Student: How does an antibody grip a mostly helical surface where a few greasy side chains lie among charged and polar ones? The target is a bacterial DUF4242 domain-containing protein.

Its sequence is: MDVSAVLIQLKPDVLENVEAWKEELNARKDEAIETLRVEGVHVESWFHLELEGNDYLIAYMRADDIAKAEQIGKASNFSIDQVHKQFKSNWMKVFPATLLVDLENKSDEVE

The starting antibody Fv is: VH: EVTLKESGPALVKPTQTLTLTCTFSGFSMSDPGVVVGWIRQPPGKALEWLANIYWNDEKYYNPSLKNRLTISKDTSKNQVVLTMTNMDPVDTATYYCARSNHVAILVWGQGTMVTVSS VL: DIQMTQSPSSLSASVGDRVTITCLASEDIDDGLAWYQQKPGKAPKLLIYAASLLESGVPSRFSGSGSGTDYTLTISSLQPEDFATYYCQQMYSKHYTFGGGTKVEIK

The predicted pose of the binder on its target:
């Protein structure tokens, strides 16, 4: 299980594009979830915050293999993955975080 | 196990309409992300993609053939149907149906040979 | 429409040879490329997806590489069962296109 978080500084004046991206993901959620299944991604969460006059995103992911998941996503021809690729044009800089601890309370659903 | 099987006429006369049915098992057209499509191969020649239909009923056609092609699905029967109008001897080929996802054509049917001849 | 130019169209090789097949896209396809193997009288079989990811059950002597418009399939040590026709195929767009194929024949 790979776990990552990144802080993404946005370009100035792109919040309208962030909102459009969010709306597209919600409208095509089933398509997006299927791409996560093929990629081996279990959780993908996105957060927006403002800090000292700049806008940032936090992207959090839990996946079987993040490098493979990113390669599959890059190669994808589904419209939702193309929207995601275009979304990255709004990013100024990416700051990877170092994982300190990963605590998971697994429900035991063994049948 | 995912399987697909093509059915239809082995012989078609020029100008007639070809109708091919893909019957599949191991998945449903209601499953998100499912793509079923058709590819043909003339004897001794390269593969040529014809059409895809998505689980959400989106349809895409080879631009050079799109005026001749219609693809549809019947989710309850696990079938996808291709219709190709105005057949010509150059359309003689093996026709495959196949299941794709967003990054590959995953599983192919065995193919059905269609000969277009007077 | 994205054109795929595959080369060579045929080659002769011996068992144990390293074989390289190239595929050129008319525009950047962002690793949206797959490789297929087809033996006579059979349907194609997926080998590689996303330019370099090996499909389950495919021998490790097969590898894919490249980026942008230039992609390569390599067979590191050709085996008797590898004599077949190989196709590249882009699916970066919703309109799939195949390369012209490469027939690998025994020398």

Tutor: It has to cover the nonpolar groups while leaving polar ones a partner or access to water. Every structure and outcome here is computed, and none is confirmed by experiment. Numbering runs sequentially along each chain.

Student: Would VH W55D/VL M91S bind any differently from the starting design?

Tutor: Yes, more weakly, by prediction. VH Trp55 in CDR-H2 rests against target Glu31 and Phe78, and the backbone of VL Met91 in CDR-L3 hydrogen-bonds to target Asn77. The mutant has no reliable pose, but aspartate plausibly gives up aromatic packing and repels Glu31.

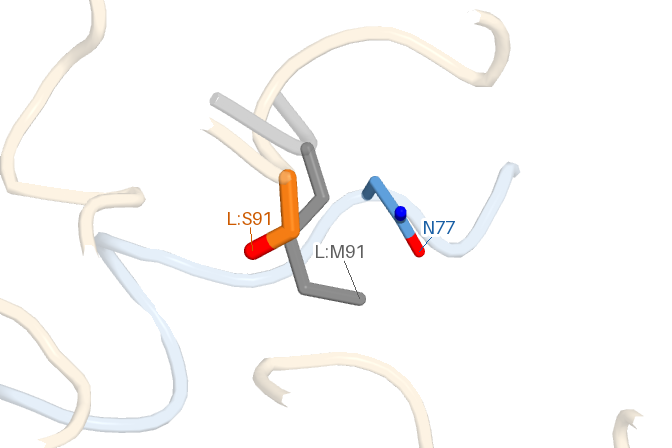
VL M91S is shown beside target Asn77, with the old side chain gray, the new one orange and target residues blue. These views use one predicted model apiece and draw its polar contacts as dashes; the description keeps to bonds found in a majority of the models.

Student: Does VL D30K/Y49N make this a better binder?

Tutor: No, it is predicted to be worse. VL Asp30 in CDR-L1 touches target Lys74, and framework VL Tyr49 covers target Ile72. The new contacts are uncertain, though lysine would face a like charge and asparagine offers little nonpolar surface.

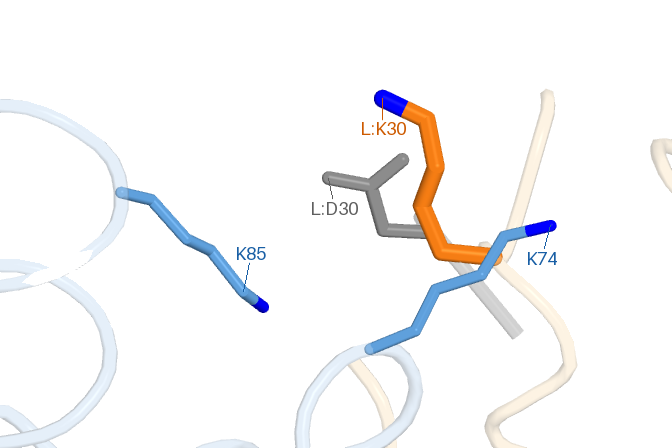
VL D30K is shown with target Lys74 and Lys85.

Student: Consider VL G32A/S52I. Does it raise, lower or preserve binding?

Tutor: It raises predicted binding greatly, making this the best design so far. In CDR-L1, VL Ala32 settles against target Ala75, which glycine only grazes. In CDR-L2, VL Ile52 trades serine's hydrogen bond to target Gln71 for packing. VL Asp31 now hydrogen-bonds to Gln71, and VL Lys94 to the backbone of target Asn77. The fit seems snugger, though neither change can take sole credit. Both carry forward.

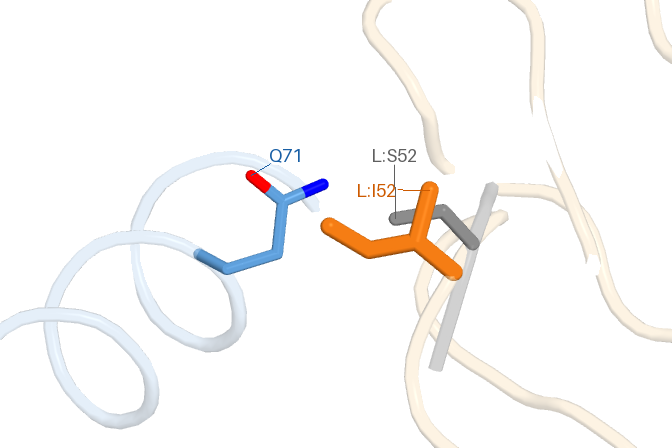
VL S52I is shown with target Gln71.

Student: Is VH P32H/VL S93L better, worse or the same as the best design so far?

Tutor: Far worse, as modelled. In CDR-H1, VH His32 keeps proline's contact with target Asp30 and adds target Glu34. VL residue 93 in CDR-L3 only brushes target Asn77 either way, but VL Lys94 loses its hydrogen bond there. Either change might disturb its loop's shape.

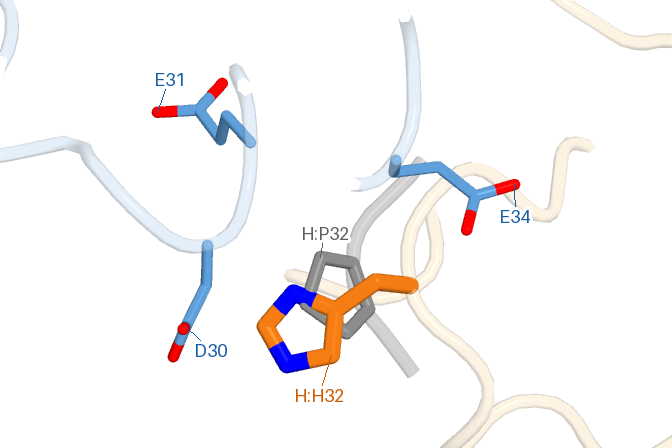
VH P32H is shown with target Asp30, Glu31 and Glu34.

Student: Does VL I52H/L53M hold the target more tightly?

Tutor: Seemingly not; its predicted grip loosens sharply. VL Ile52 lies against target Gln71, while VL Leu53 spans target Lys68, Gln71 and Ile72. The mutant cannot be placed confidently, so I can only infer that branched aliphatic side chains fit this helix better.

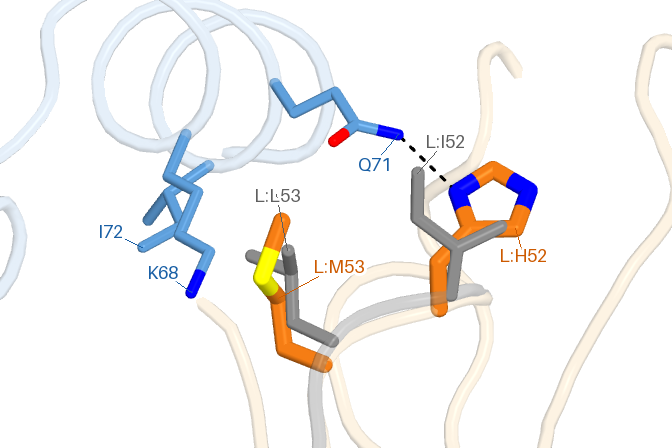
VL I52H/L53M is shown with target Lys68, Gln71 and Ile72.

Student: Would VH H102K/VL Y49V bind any differently from the best design so far?

Tutor: No, essentially no differently in the prediction, so it is not kept. VH His102 in CDR-H3 contacts target Thr35, Val38, Ser76 and Phe78 and bonds backbone to backbone with Asn77. Lysine keeps most of this, hydrogen-bonds to Thr35 and forms salt bridges with target Glu39 and Asp81. However, VL Val49 loses target Ile72, and VH Trp55 loses Phe78. Gains and losses may cancel.

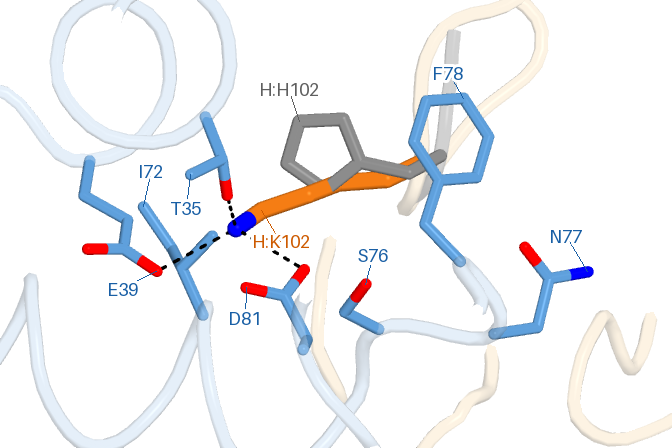
VH H102K is shown with target Thr35, Glu39, Asn77, Phe78 and Asp81.

Student: Does VH G33L/W55H make a better binder?

Tutor: No, a worse one, by prediction. VH Gly33 in CDR-H1 skims target Glu34 and Phe78, whereas leucine presses on both and on Thr35. But VH His55 lacks tryptophan's steady contacts, and VH Asp31 sits close to the like-charged Glu34. Those costs seem to outweigh the added packing.

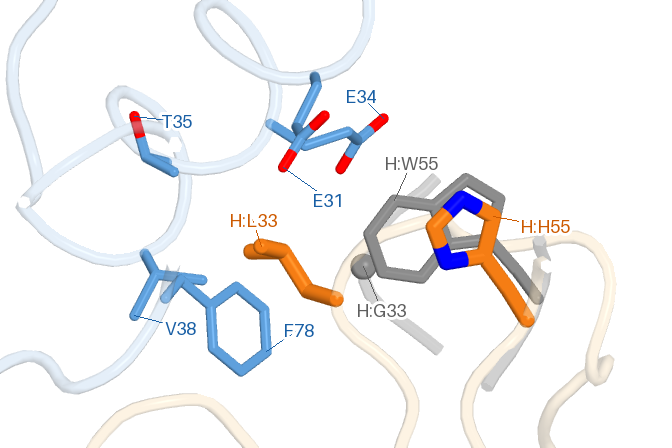
VH G33L/W55H is shown with target Glu31, Glu34, Thr35 and Phe78.

Student: Consider VH G33D/VL Y49R. What happens to binding?

Tutor: Computed binding falls steeply, and no trustworthy pose emerges. Aspartate would put an acid where glycine lies near target Glu34 and Phe78, and arginine would replace the ring over target Ile72 with a charge. Either could be a mismatch.

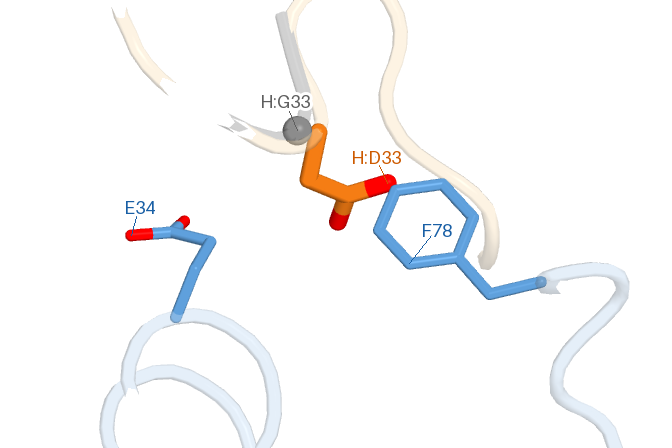
VH G33D, laid onto the earlier design's pose, is shown with target Glu34 and Phe78.

Student: Is VH W55Y/VL I52P better, worse or the same?

Tutor: Worse, as predicted. VH Tyr55 touches and hydrogen-bonds to target Glu31 but no longer reaches target Phe78. VL Pro52 still meets target Gln71. Tryptophan's larger ring system may be worth more than the new bond, although proline could also strain CDR-L2.

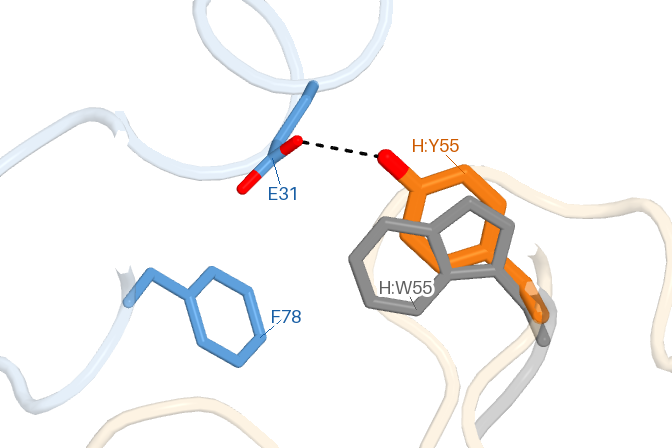
VH W55Y is shown with target Glu31 and Phe78.

Student: Does VH G33W/VL A32W hold on more tightly?

Tutor: Seemingly not; its modelled grip is much looser. VH Gly33 lies at the edge of target Glu34 and Phe78, and VL Ala32 already meets target Ala75. There is no dependable structure, but tryptophan probably overfills one or both spaces.

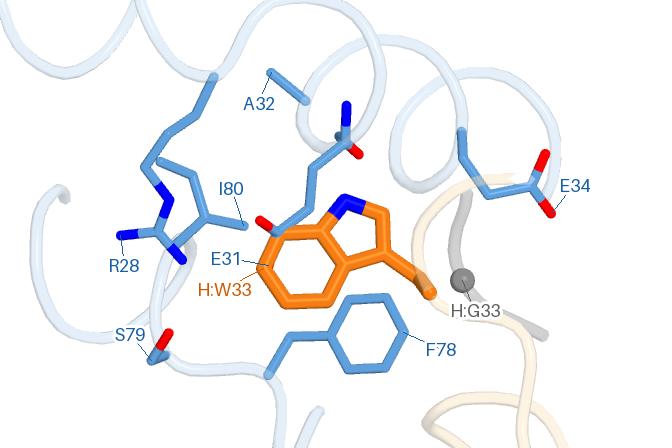
VH G33W, laid onto the earlier design's pose, is shown with target Glu31, Glu34, Phe78 and their neighbours.

Student: Would VH P32Y/VL D30Y bind any differently?

Tutor: Yes, it is expected to bind far more weakly. VH Tyr32 keeps target Asp30 and adds target Glu31, and VL Tyr49 gains a hydrogen bond to target Lys68. But VL Tyr30 hardly reaches target Lys74, with which aspartate forms a salt bridge, and VL Lys94 loses its bond to target Asn77. The lost polar pairings may matter more.

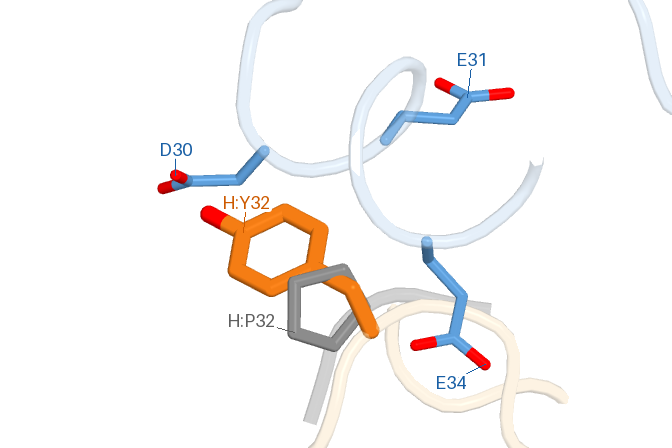
VH P32Y is shown with target Asp30, Glu31 and Glu34.

Student: Does VH W55R/VL A50S improve the binder?

Tutor: No, the prediction is far worse. VH Trp55 covers target Glu31 and Phe78, while VL Ala50 in CDR-L2 touches target Gln71 and bonds to it through its own backbone. Arginine might seem a natural partner for Glu31, but no credible pose supports that. Both changes add polarity where packing may count for more.

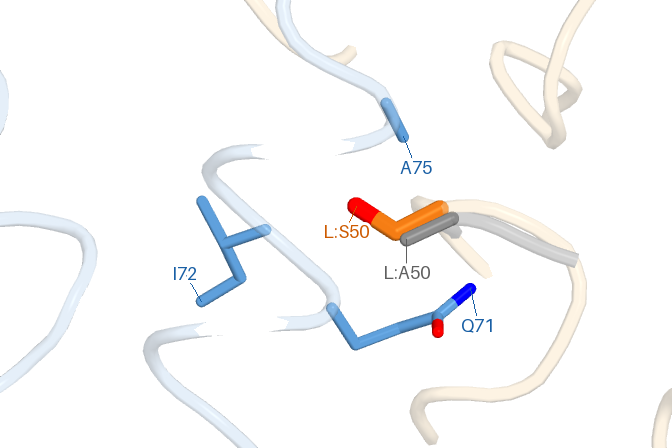
VL A50S is shown with target Gln71, Ile72 and Ala75.

Student: Consider VH H102Q/VL M91I. Does it raise, lower or preserve binding?

Tutor: It raises predicted binding, and both changes join the best design so far. VH Gln102 gives up target Thr35 but retains Val38, Ser76, Phe78 and the backbone bond with Asn77. VL Ile91 makes the same backbone bond to Asn77 as methionine. These contacts do not explain the gain, and neither change is tested alone.

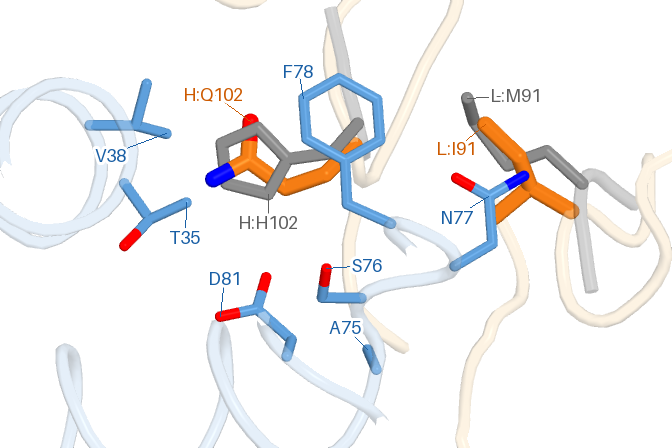
VH H102Q/VL M91I is shown with target Thr35, Val38, Ser76, Asn77 and Phe78.

Student: Is VH V103F/VL S93H better, worse or the same as that design?

Tutor: Worse, as computed. VH Val103 in CDR-H3 sits on target Ile72 and Ala75; phenylalanine keeps Ile72 but exchanges Ala75 for target Val38. VL His93, like serine, scarcely meets target Asn77. Compact valine may suit the helix face better.

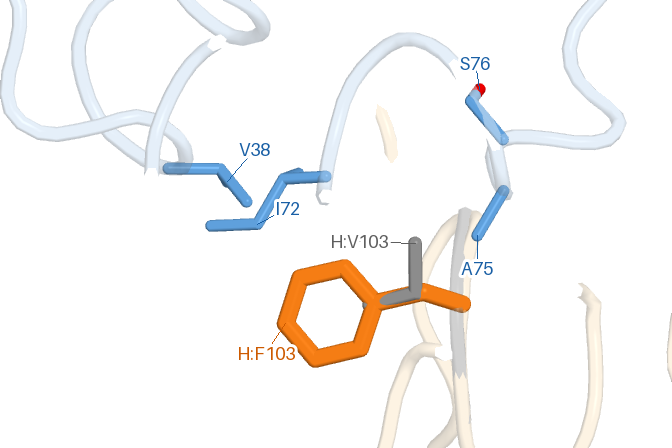
VH V103F is shown with target Val38, Ile72, Ala75 and Ser76.

Student: Does VH Q102P/VL A32S hold the target more tightly?

Tutor: Seemingly not; its predicted grip loosens. VH Pro102 preserves glutamine's contacts, and VL Ser32 stays on target Ala75 while adding a hydrogen bond to its backbone. Yet VH Tyr54 in CDR-H2 loses target Phe78. That may be the cost, and a new hydrogen bond often earns little because both partners must first shed water.

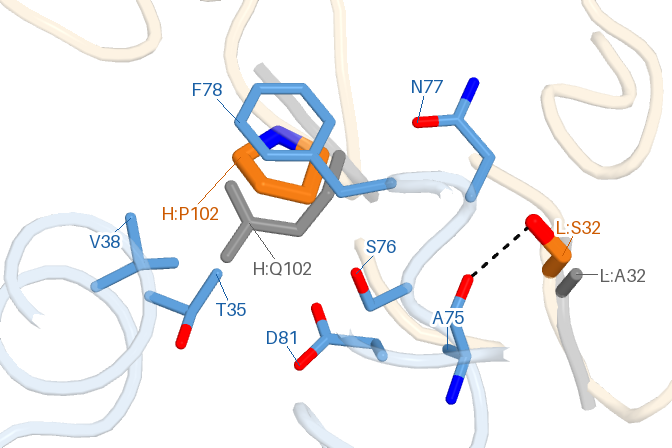
VH Q102P/VL A32S is shown with target Val38, Ala75, Ser76, Asn77 and Phe78.

Student: Would VH N101Y/VL Y49Q bind any differently?

Tutor: Yes, far more weakly, by prediction. VH Asn101 in CDR-H3 only grazes target Val38 and Phe78, and VL Tyr49 covers target Ile72. The mutant's placement is unresolved, but the new tyrosine might crowd the interface, while glutamine is a poor partner for isoleucine.

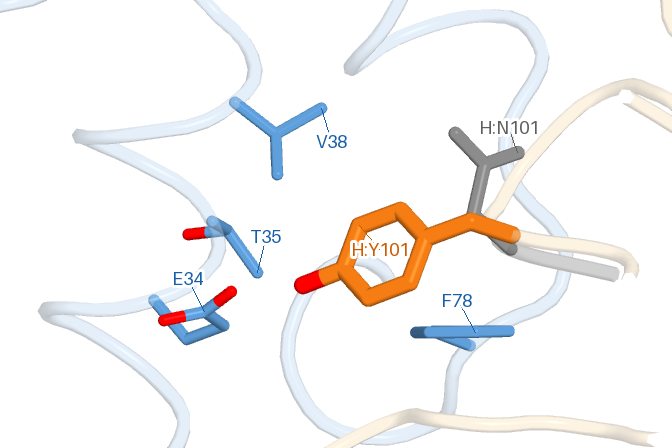
VH N101Y is shown with target Glu34, Thr35, Val38 and Phe78.

Student: Which design comes out best overall?

Tutor: The one carrying VH H102Q and VL G32A/S52I/M91I. It is predicted to bind far better than the start, with moderate confidence in its interface.

Its sequence is: VH: EVTLKESGPALVKPTQTLTLTCTFSGFSMSDPGVVVGWIRQPPGKALEWLANIYWNDEKYYNPSLKNRLTISKDTSKNQVVLTMTNMDPVDTATYYCARSNQVAILVWGQGTMVTVSS VL: DIQMTQSPSSLSASVGDRVTITCLASEDIDDALAWYQQKPGKAPKLLIYAAILLESGVPSRFSGSGSGTDYTLTISSLQPEDFATYYCQQIYSKHYTFGGGTKVEIK

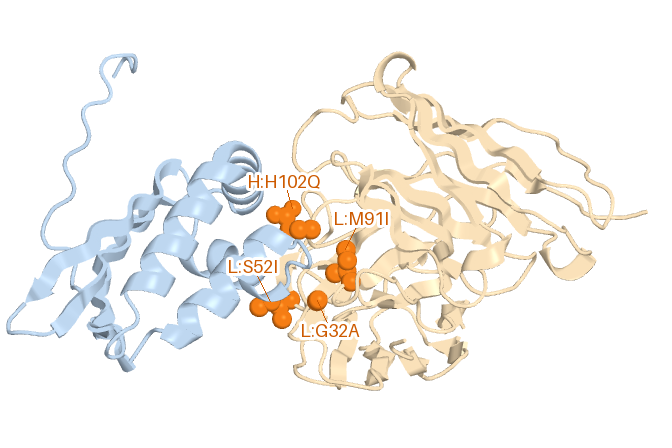
The whole final complex is shown with the target pale blue, the binder pale orange and side chains that differ from the start as orange spheres.

Student: What does this target want from a binder?

Tutor: The changes come in pairs, so preferences at single positions are inferences. The predictions favor surrounding target Phe78 with VH Val35 and the aromatic VH Tyr54 and Trp55. Beside it, target Asn77 takes hydrogen bonds from VL Lys94 and the backbones of VH Gln102 and VL Ile91. VH position 102 keeps its bond with varied side chains.

Along the target helix from Lys68 to Ala75, they favor modest nonpolar side chains: alanine at VL 32 and 50, isoleucine at VL 52, leucine at VL 53 and valine at VH 103, with VL Tyr49 over target Ile72. The acidic VL Asp30 and Asp31 complement target Lys74.

They argue against replacing VH Trp55 or Pro32, adding bulk or charge at VH 33, placing large rings at VL 32 or VH 101 and 103, removing the acid at VL 30, and putting an amide or a charge at VL 49. Extra contacts tend not to pay when they cost packing around target Phe78 or a hydrogen bond to target Asn77.